The target is a DUF3567 domain-containing protein from unclassified Betaproteobacteria. Its binding site is a stretch of beta strands and the surrounding loops, where hydrophobic side chains sit among a few charged ones.

Target sequence: MNVMYNSENYYVVEFLPGRRGIELVDKTMGRAGFLEGAVELKFRASMADLAAGEPSVESVDEFLGHYDALLTNSVAFH

Starting design, a 72-residue minibinder: MRERIRELLEEAEELLERIYAEKGPTLPSQRYLQKFVMLQDKVDKATTEEEEREVIRDAEELIALYKEALAQ

In silico complex, binder last:
């Protein structure tokens, strides 16, 4: 498994081998979503563009926040 | 204790990869992933021997949980 990003607010993981999509976790909301297909491809392209610039935790978290509506599964802890 | 913690994290990661490979990205699998993420974050914040001992116990418990999940 490859941890692509881990901040106080978000966690981004891909599972190997075979690229079975991307797990995106919003730690603050306790929600997760599995990104696959066209959404996964756009997400990977956007993340690569972000990494090619001068990324910060603030800018990456802001970008990831645009995906919050796709995070439909509750993984919250009590 | 940091070497022991690293070994436990590597084992937990391998087990979690097997869970995803066998069960796919289901809600239970995502909850297992979240537990691993929380463990990693706790490891990063652990600075005292007491905190490191707690992390070791948590990692061992998570490994046992993952092994049980794979045995089902």
């Amino acid at each position: 498994m490859n941890v692509m990003y881990n901040s106080e607010n978000y966690y981004v993981v891909e599972f190997l081998p075979g690229r079975r999509g991307i797990e995106l976790v919003d730690k603050t909301m306790g929600r997760a979503g599995f990104l696959e297909g066209a959404v996964e491809l756009k997400f990977r392209a956007s993340m690569a563009d972000l990494a090619a610039g001068e990324p910060s935790v603030e800018s990456v978290d802001e970008f990831l926040g645009h995906y919050d509506a796709l995070l439909t599964n509750s993984v919250a802890f009590h | 204790m940091r070497e022991r913690i690293r070994e436990l994290l590597e084992e937990a990661e391998e087990l979690l990869e097997r869970i995803y490979a066998e069960k796919g990205p289901t809600l239970p699998s995502q909850r297992y992933l979240q537990k691993f993420v929380m463990l990693q974050d706790k490891v990063d914040k652990a600075t005292t021997e007491e905190e490191e001992r707690e992390v070791i116990r948590d990692a061992e418990e998570l490994i046992a949980l993952y092994k049980e999940a794979l045995a089902q």

At the start, binder helix 1 lies against target M1, F15 and E23, and the following loop touches target F34. Helix 2 crosses the strands and reaches target N73 to V75. All structures and changes in binding described here are computed, not measured. Each round makes one mutation in the working design, the best sequence so far.

## Round 1: P25K

P25K sends computed binding sharply down. The proline sits in the loop between helices 1 and 2, resting on target F34. The lysine variant has no reliable placement on the target, so its contacts cannot be read. The starting sequence remains the working design.

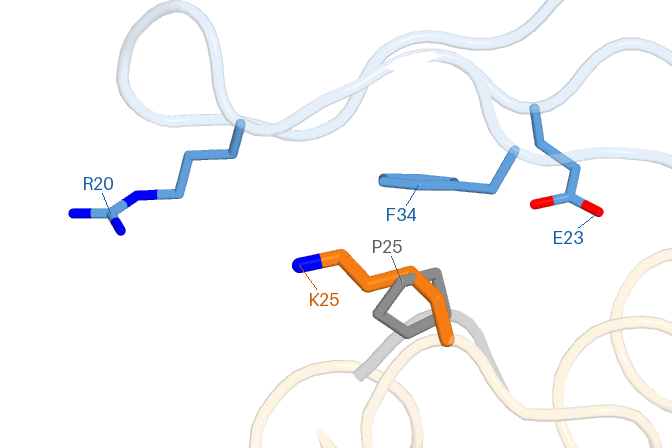
P25K near target R20, E23 and F34, with the old side chain in gray, the new one in orange and target residues in blue. Throughout, dashed lines are the polar contacts of just the one model drawn; a bond that most other predictions lack is treated as absent in the text.

## Round 2: Q30K

With Q30K, computed binding goes up by a large margin. The helix 2 glutamine hydrogen-bonds to target E23 and N73. Lysine trades those bonds for a salt bridge with E23 and lies against target A32 and G33. Pairing opposite charges probably drives the gain, although several other contacts shift too. K30 enters the working design.

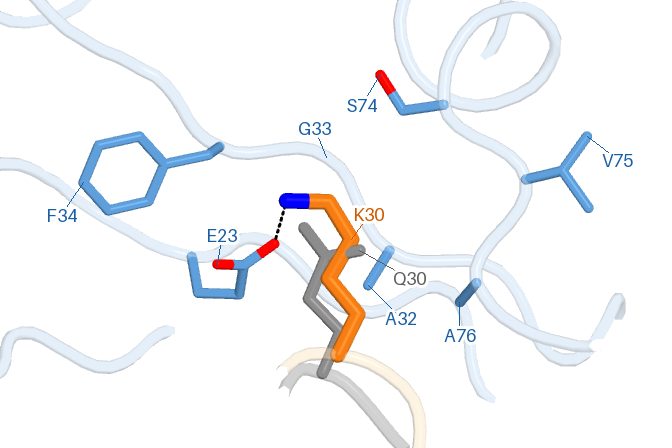
Q30K among target E23, A32, G33, F34 and S74 to A76.

## Round 3: P25K

P25K, now alongside K30, again brings computed binding far down. Lysine keeps the contact with target F34 and adds a salt bridge to target E36, but binder K30 loses its bridge to target E23. The new charge pair seems to come at the cost of a more valuable one, and P25 stays.

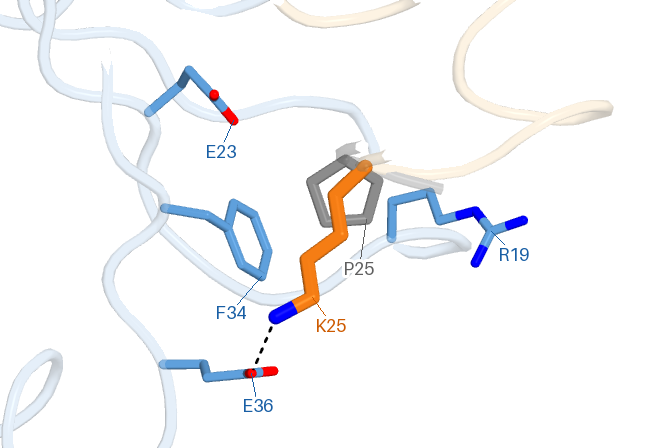
P25K with target R19, E23, F34 and E36.

## Round 4: E17K

Computed binding drops steeply with E17K. The helix 1 glutamate touches target M1 and hydrogen-bonds to its backbone, whereas the variant finds no dependable pose. A positive charge may be unwelcome beside the target's amino terminus. The mutation is discarded.

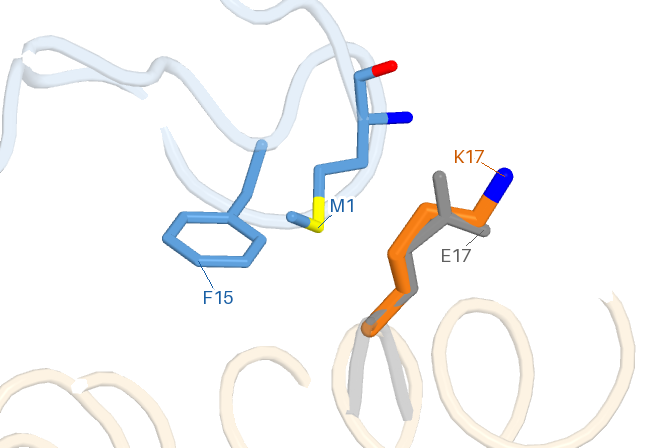
E17K laid onto the earlier design's pose, beside target M1 and F15.

## Round 5: E13M

E13M raises computed binding. Both side chains reach from helix 1 to target M1, but methionine plausibly offers it a better nonpolar partner. Elsewhere, binder L27 and K30 gain contact with target N73, while binder L33 leaves target V25. The working design now carries M13 and K30.

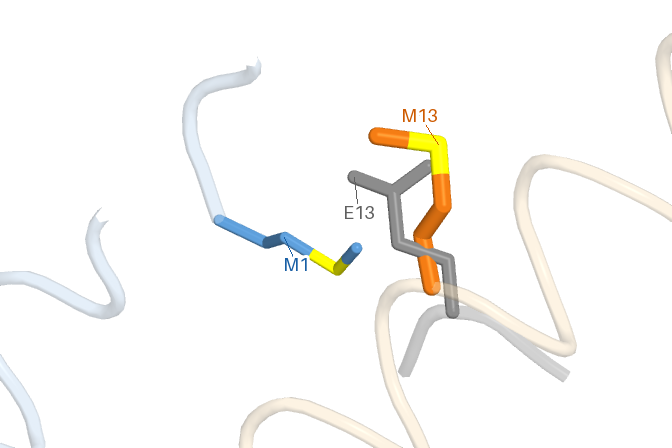
E13M next to target M1.

## Round 6: Q40R

After Q40R, computed binding is much lower. The helix 2 glutamine hydrogen-bonds to target Y11, while arginine makes no lasting contact with the target. Its longer, charged side chain appears poorly matched to this spot, and Q40 is retained.

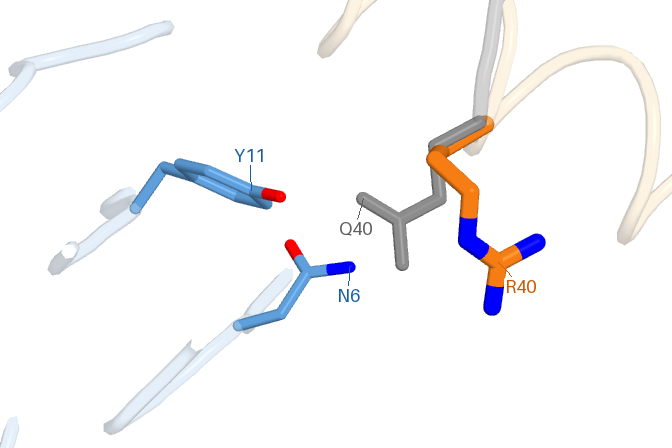
Q40R with target N6 and Y11.

## Round 7: Y20E

Y20E takes computed binding a long way down. The helix 1 tyrosine nestles against target F15, E23 and F34 and hydrogen-bonds to E23. The variant cannot be placed with confidence, perhaps because it removes the ring and brings one negative charge toward another. The working design keeps Y20.

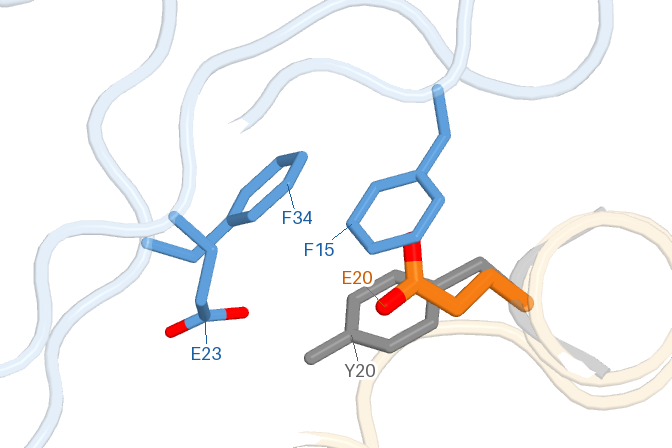
Y20E laid onto the earlier design's pose, with target F15, E23 and F34.

## Round 8: F36P

A large fall in computed binding follows F36P. Phenylalanine leans on target M1, and with proline no trustworthy complex emerges. Proline lacks the backbone NH that a helix uses for hydrogen bonding, so distortion of helix 2 is a likely cause. The mutation is dropped.

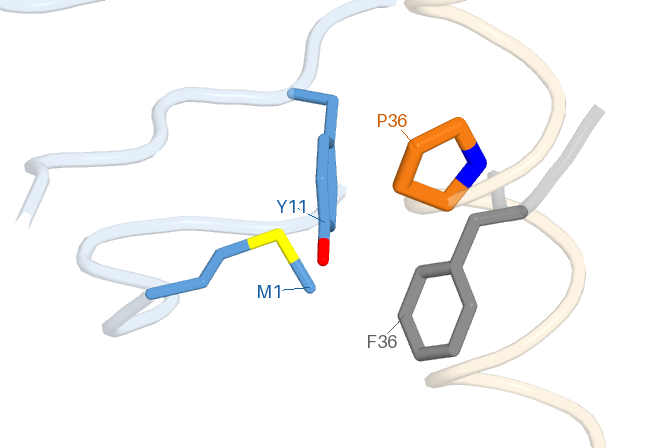
F36P near target M1 and Y11.

## Round 9: Q34F

Computed binding goes up with Q34F. The helix 2 glutamine touches target V75 and F77, whereas the ring spans target V25, G30, V75 and A76, a nonpolar patch that probably suits it better. Binder Y20 and A21 also gain backbone hydrogen bonds to target R19. Binder F34 joins M13 and K30 in the working design.

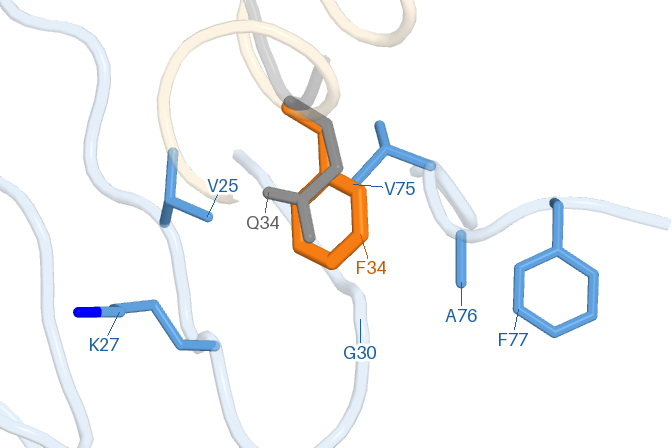
Q34F among target V25, K27, G30, V75, A76 and F77.

## Round 10: G24F

G24F lowers computed binding greatly. The loop glycine only grazes target R19. Phenylalanine settles against that arginine, but binder Y20 and A21 lose their backbone hydrogen bonds to it, and Y20 parts from target F34. The added bulk seems to disturb its neighbours, so G24 stays.

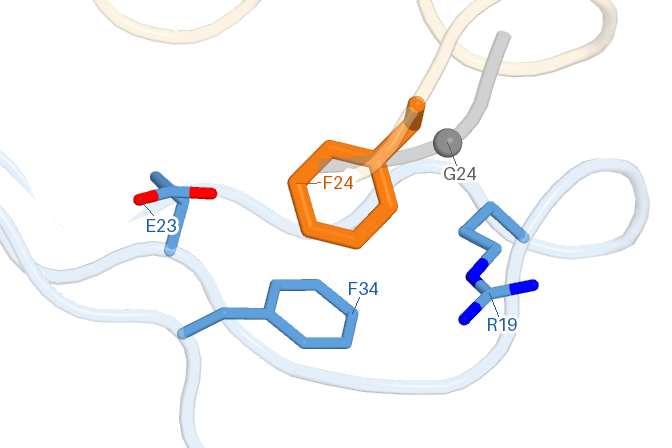
G24F with target R19, E23 and F34.

## Round 11: L16W

With L16W, computed binding falls heavily. The helix 1 leucine touches target M1, and tryptophan extends to target V13 and F15 as well. However, binder Y20 loses its links to target R19 and F34, and binder A21 leaves target G18. The large ring may wedge the helix out of position, and it is not kept.

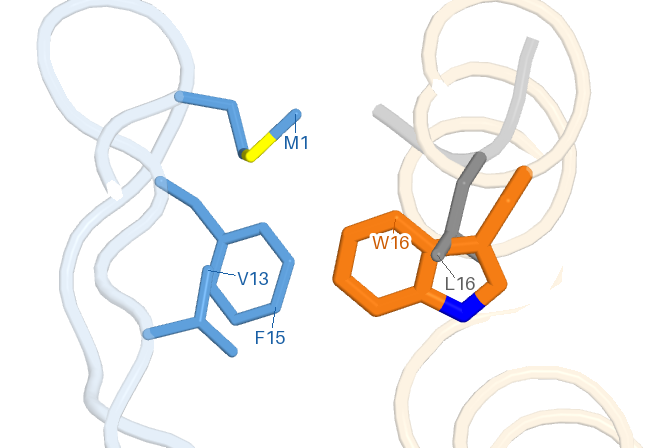
L16W beside target M1, V13 and F15.

## Round 12: Q40L

Q40L moves computed binding down. Leucine still touches target Y11 but cannot hydrogen-bond to it, and a new contact between binder L33 and target V25 does not compensate. Together with Q40R, this suggests that the bond to Y11 matters. Glutamine remains.

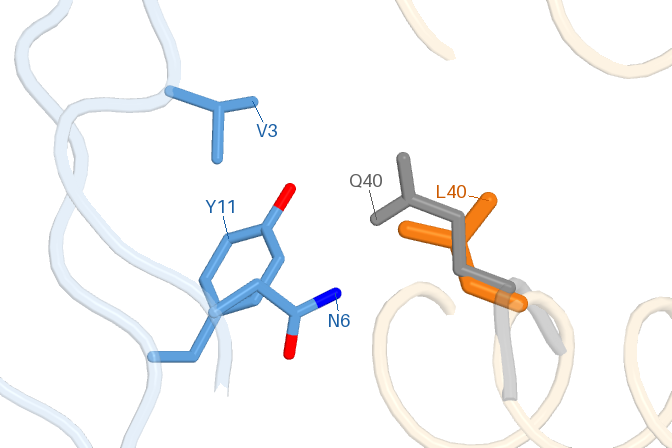
Q40L with target V3, N6 and Y11.

## Round 13: Y20L

Computed binding is far lower for Y20L. Of the tyrosine's partners on the target, leucine holds F15 but gives up R19, E23 and F34. Neighbouring binder A21 also loses target G18 and R19. Hydrophobicity alone appears insufficient here, and the working design is unchanged.

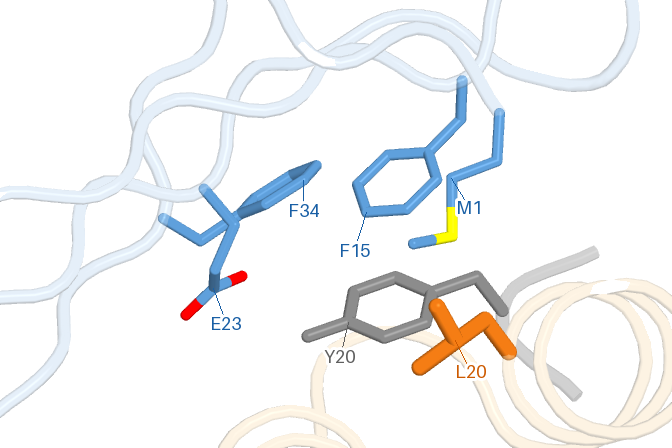
Y20L among target M1, F15, E23 and F34.

## Round 14: K30T

K30T pulls computed binding sharply down. Threonine touches target E23 and V75, but it is short and neutral and forms no salt bridge. Since glutamine also trails lysine, positive charge is probably what this position needs. K30 is retained.

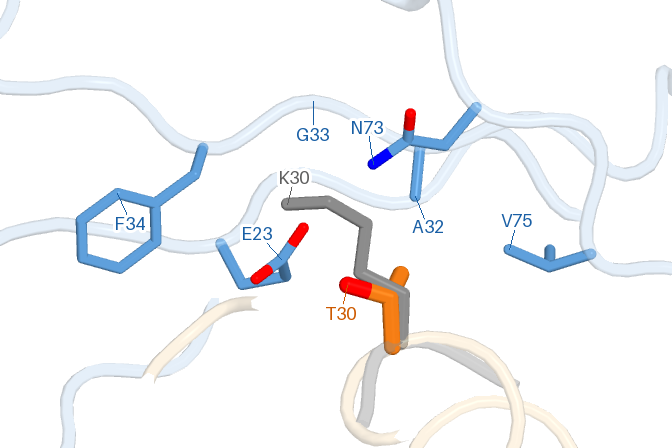
K30T with target E23, A32, G33, F34, N73 and V75.

## Round 15: F36L

F36L leaves computed binding about level. Leucine preserves the contact with target M1, and binder L16 picks up target F15. Set beside F36P, this suggests that a helix-compatible hydrophobic residue is enough. With no clear gain, F36 stays.

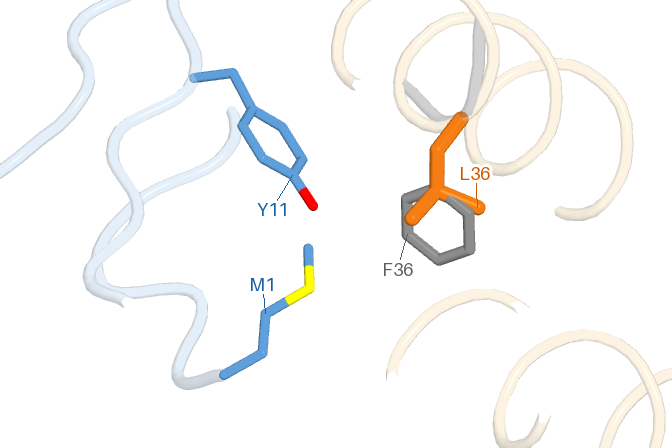
F36L near target M1 and Y11.

## Round 16: P25G

Computed binding declines with P25G. Glycine gives up the proline's contact with target F34 and merely brushes target R19 and E23. Binder Y20 and A21 lose contacts too. As lysine also lowers computed binding, the rigid proline may help hold this end of helix 1 in place. It remains in the working design.

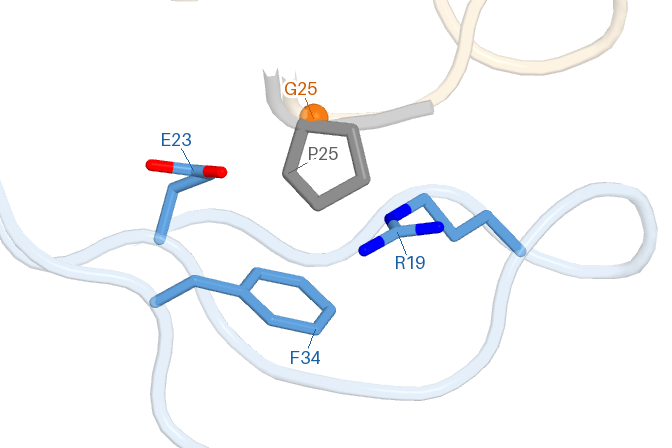
P25G with target R19, E23 and F34.

## Round 17: E17F

With E17F, computed binding holds roughly steady. The hydrogen bond to the target M1 backbone disappears, while the ring touches target M1 and F15 through G18. Broader packing may offset the lost bond in a way that lysine cannot. E17 is kept.

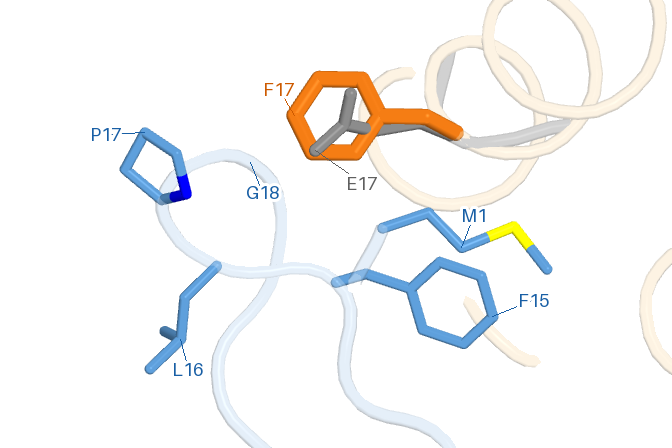
E17F beside target M1, F15, L16, P17 and G18.

## Round 18: G24Y

G24Y produces a steep drop in computed binding. Where glycine hardly meets the target, tyrosine touches and hydrogen-bonds to target E36. Yet binder A21 loses its backbone bond to target R19, as with G24F, and binder L33 leaves target F15. This loop position seems to tolerate large rings poorly, and glycine stays.

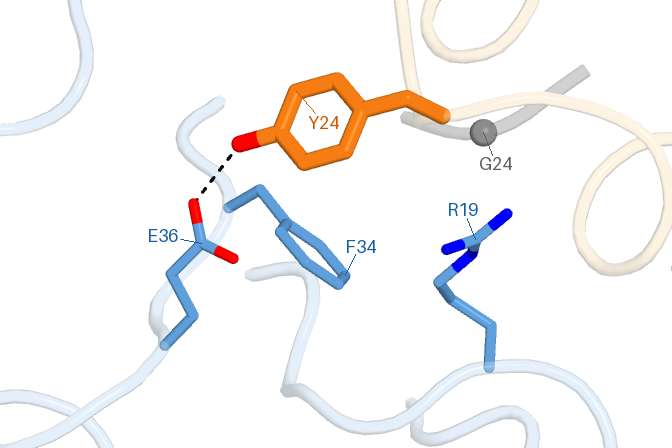
G24Y with target R19, F34 and E36.

## Round 19: L33G

Computed binding goes far down with L33G. The helix 2 leucine covers target V13, F15 and E23, and the variant has no convincing bound arrangement. Glycine probably both empties a central contact and loosens the helix. L33 is retained.

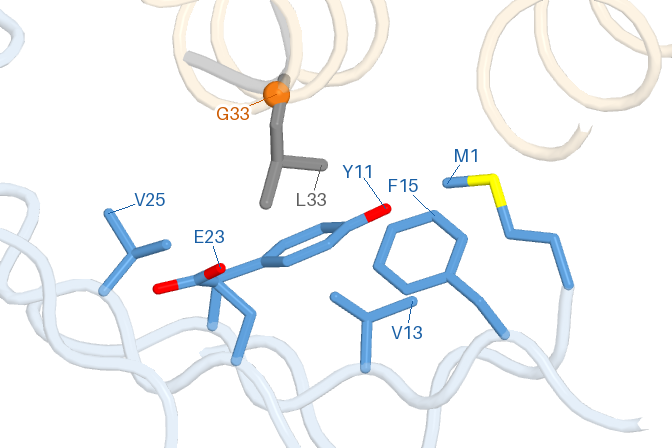
L33G laid onto the earlier design's pose, with target M1, Y11, V13, F15, E23 and V25.

## The resulting design

The best design overall carries E13M, Q30K and Q34F. Its computed binding is far above that of the start, and its interface is predicted with confidence.

Final sequence: MRERIRELLEEAMELLERIYAEKGPTLPSKRYLFKFVMLQDKVDKATTEEEEREVIRDAEELIALYKEALAQ

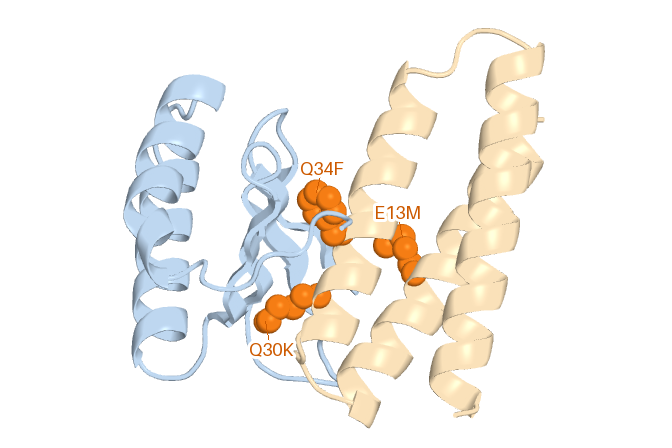
The whole final complex, with the target in pale blue, the binder in pale orange and the side chains changed by E13M, Q30K and Q34F as orange spheres.

## What the target wants

The predictions favor a binder built around target E23 and its hydrophobic neighbours. On the binder, that means a positive lysine at 30 for the salt bridge, a tyrosine at 20 for both ring packing and a hydrogen bond, and a leucine at 33 over target V13 and F15.

Around this centre, they favor phenylalanine at binder position 34, facing target V25 and V75, and glutamine at 40 to hydrogen-bond with target Y11. Target M1 is best met by nonpolar binder residues: methionine at 13, leucine at 16, and phenylalanine or leucine at 36. Binder position 17 accepts glutamate or phenylalanine, and the loop does best with G24 and P25.

The binder changes to avoid are large rings at 16 or 24, positive charge at 17, 25 or 40, and helix-breaking residues at 33 or 36. A new contact tends not to raise computed binding when it costs established ones around target R19 and E23.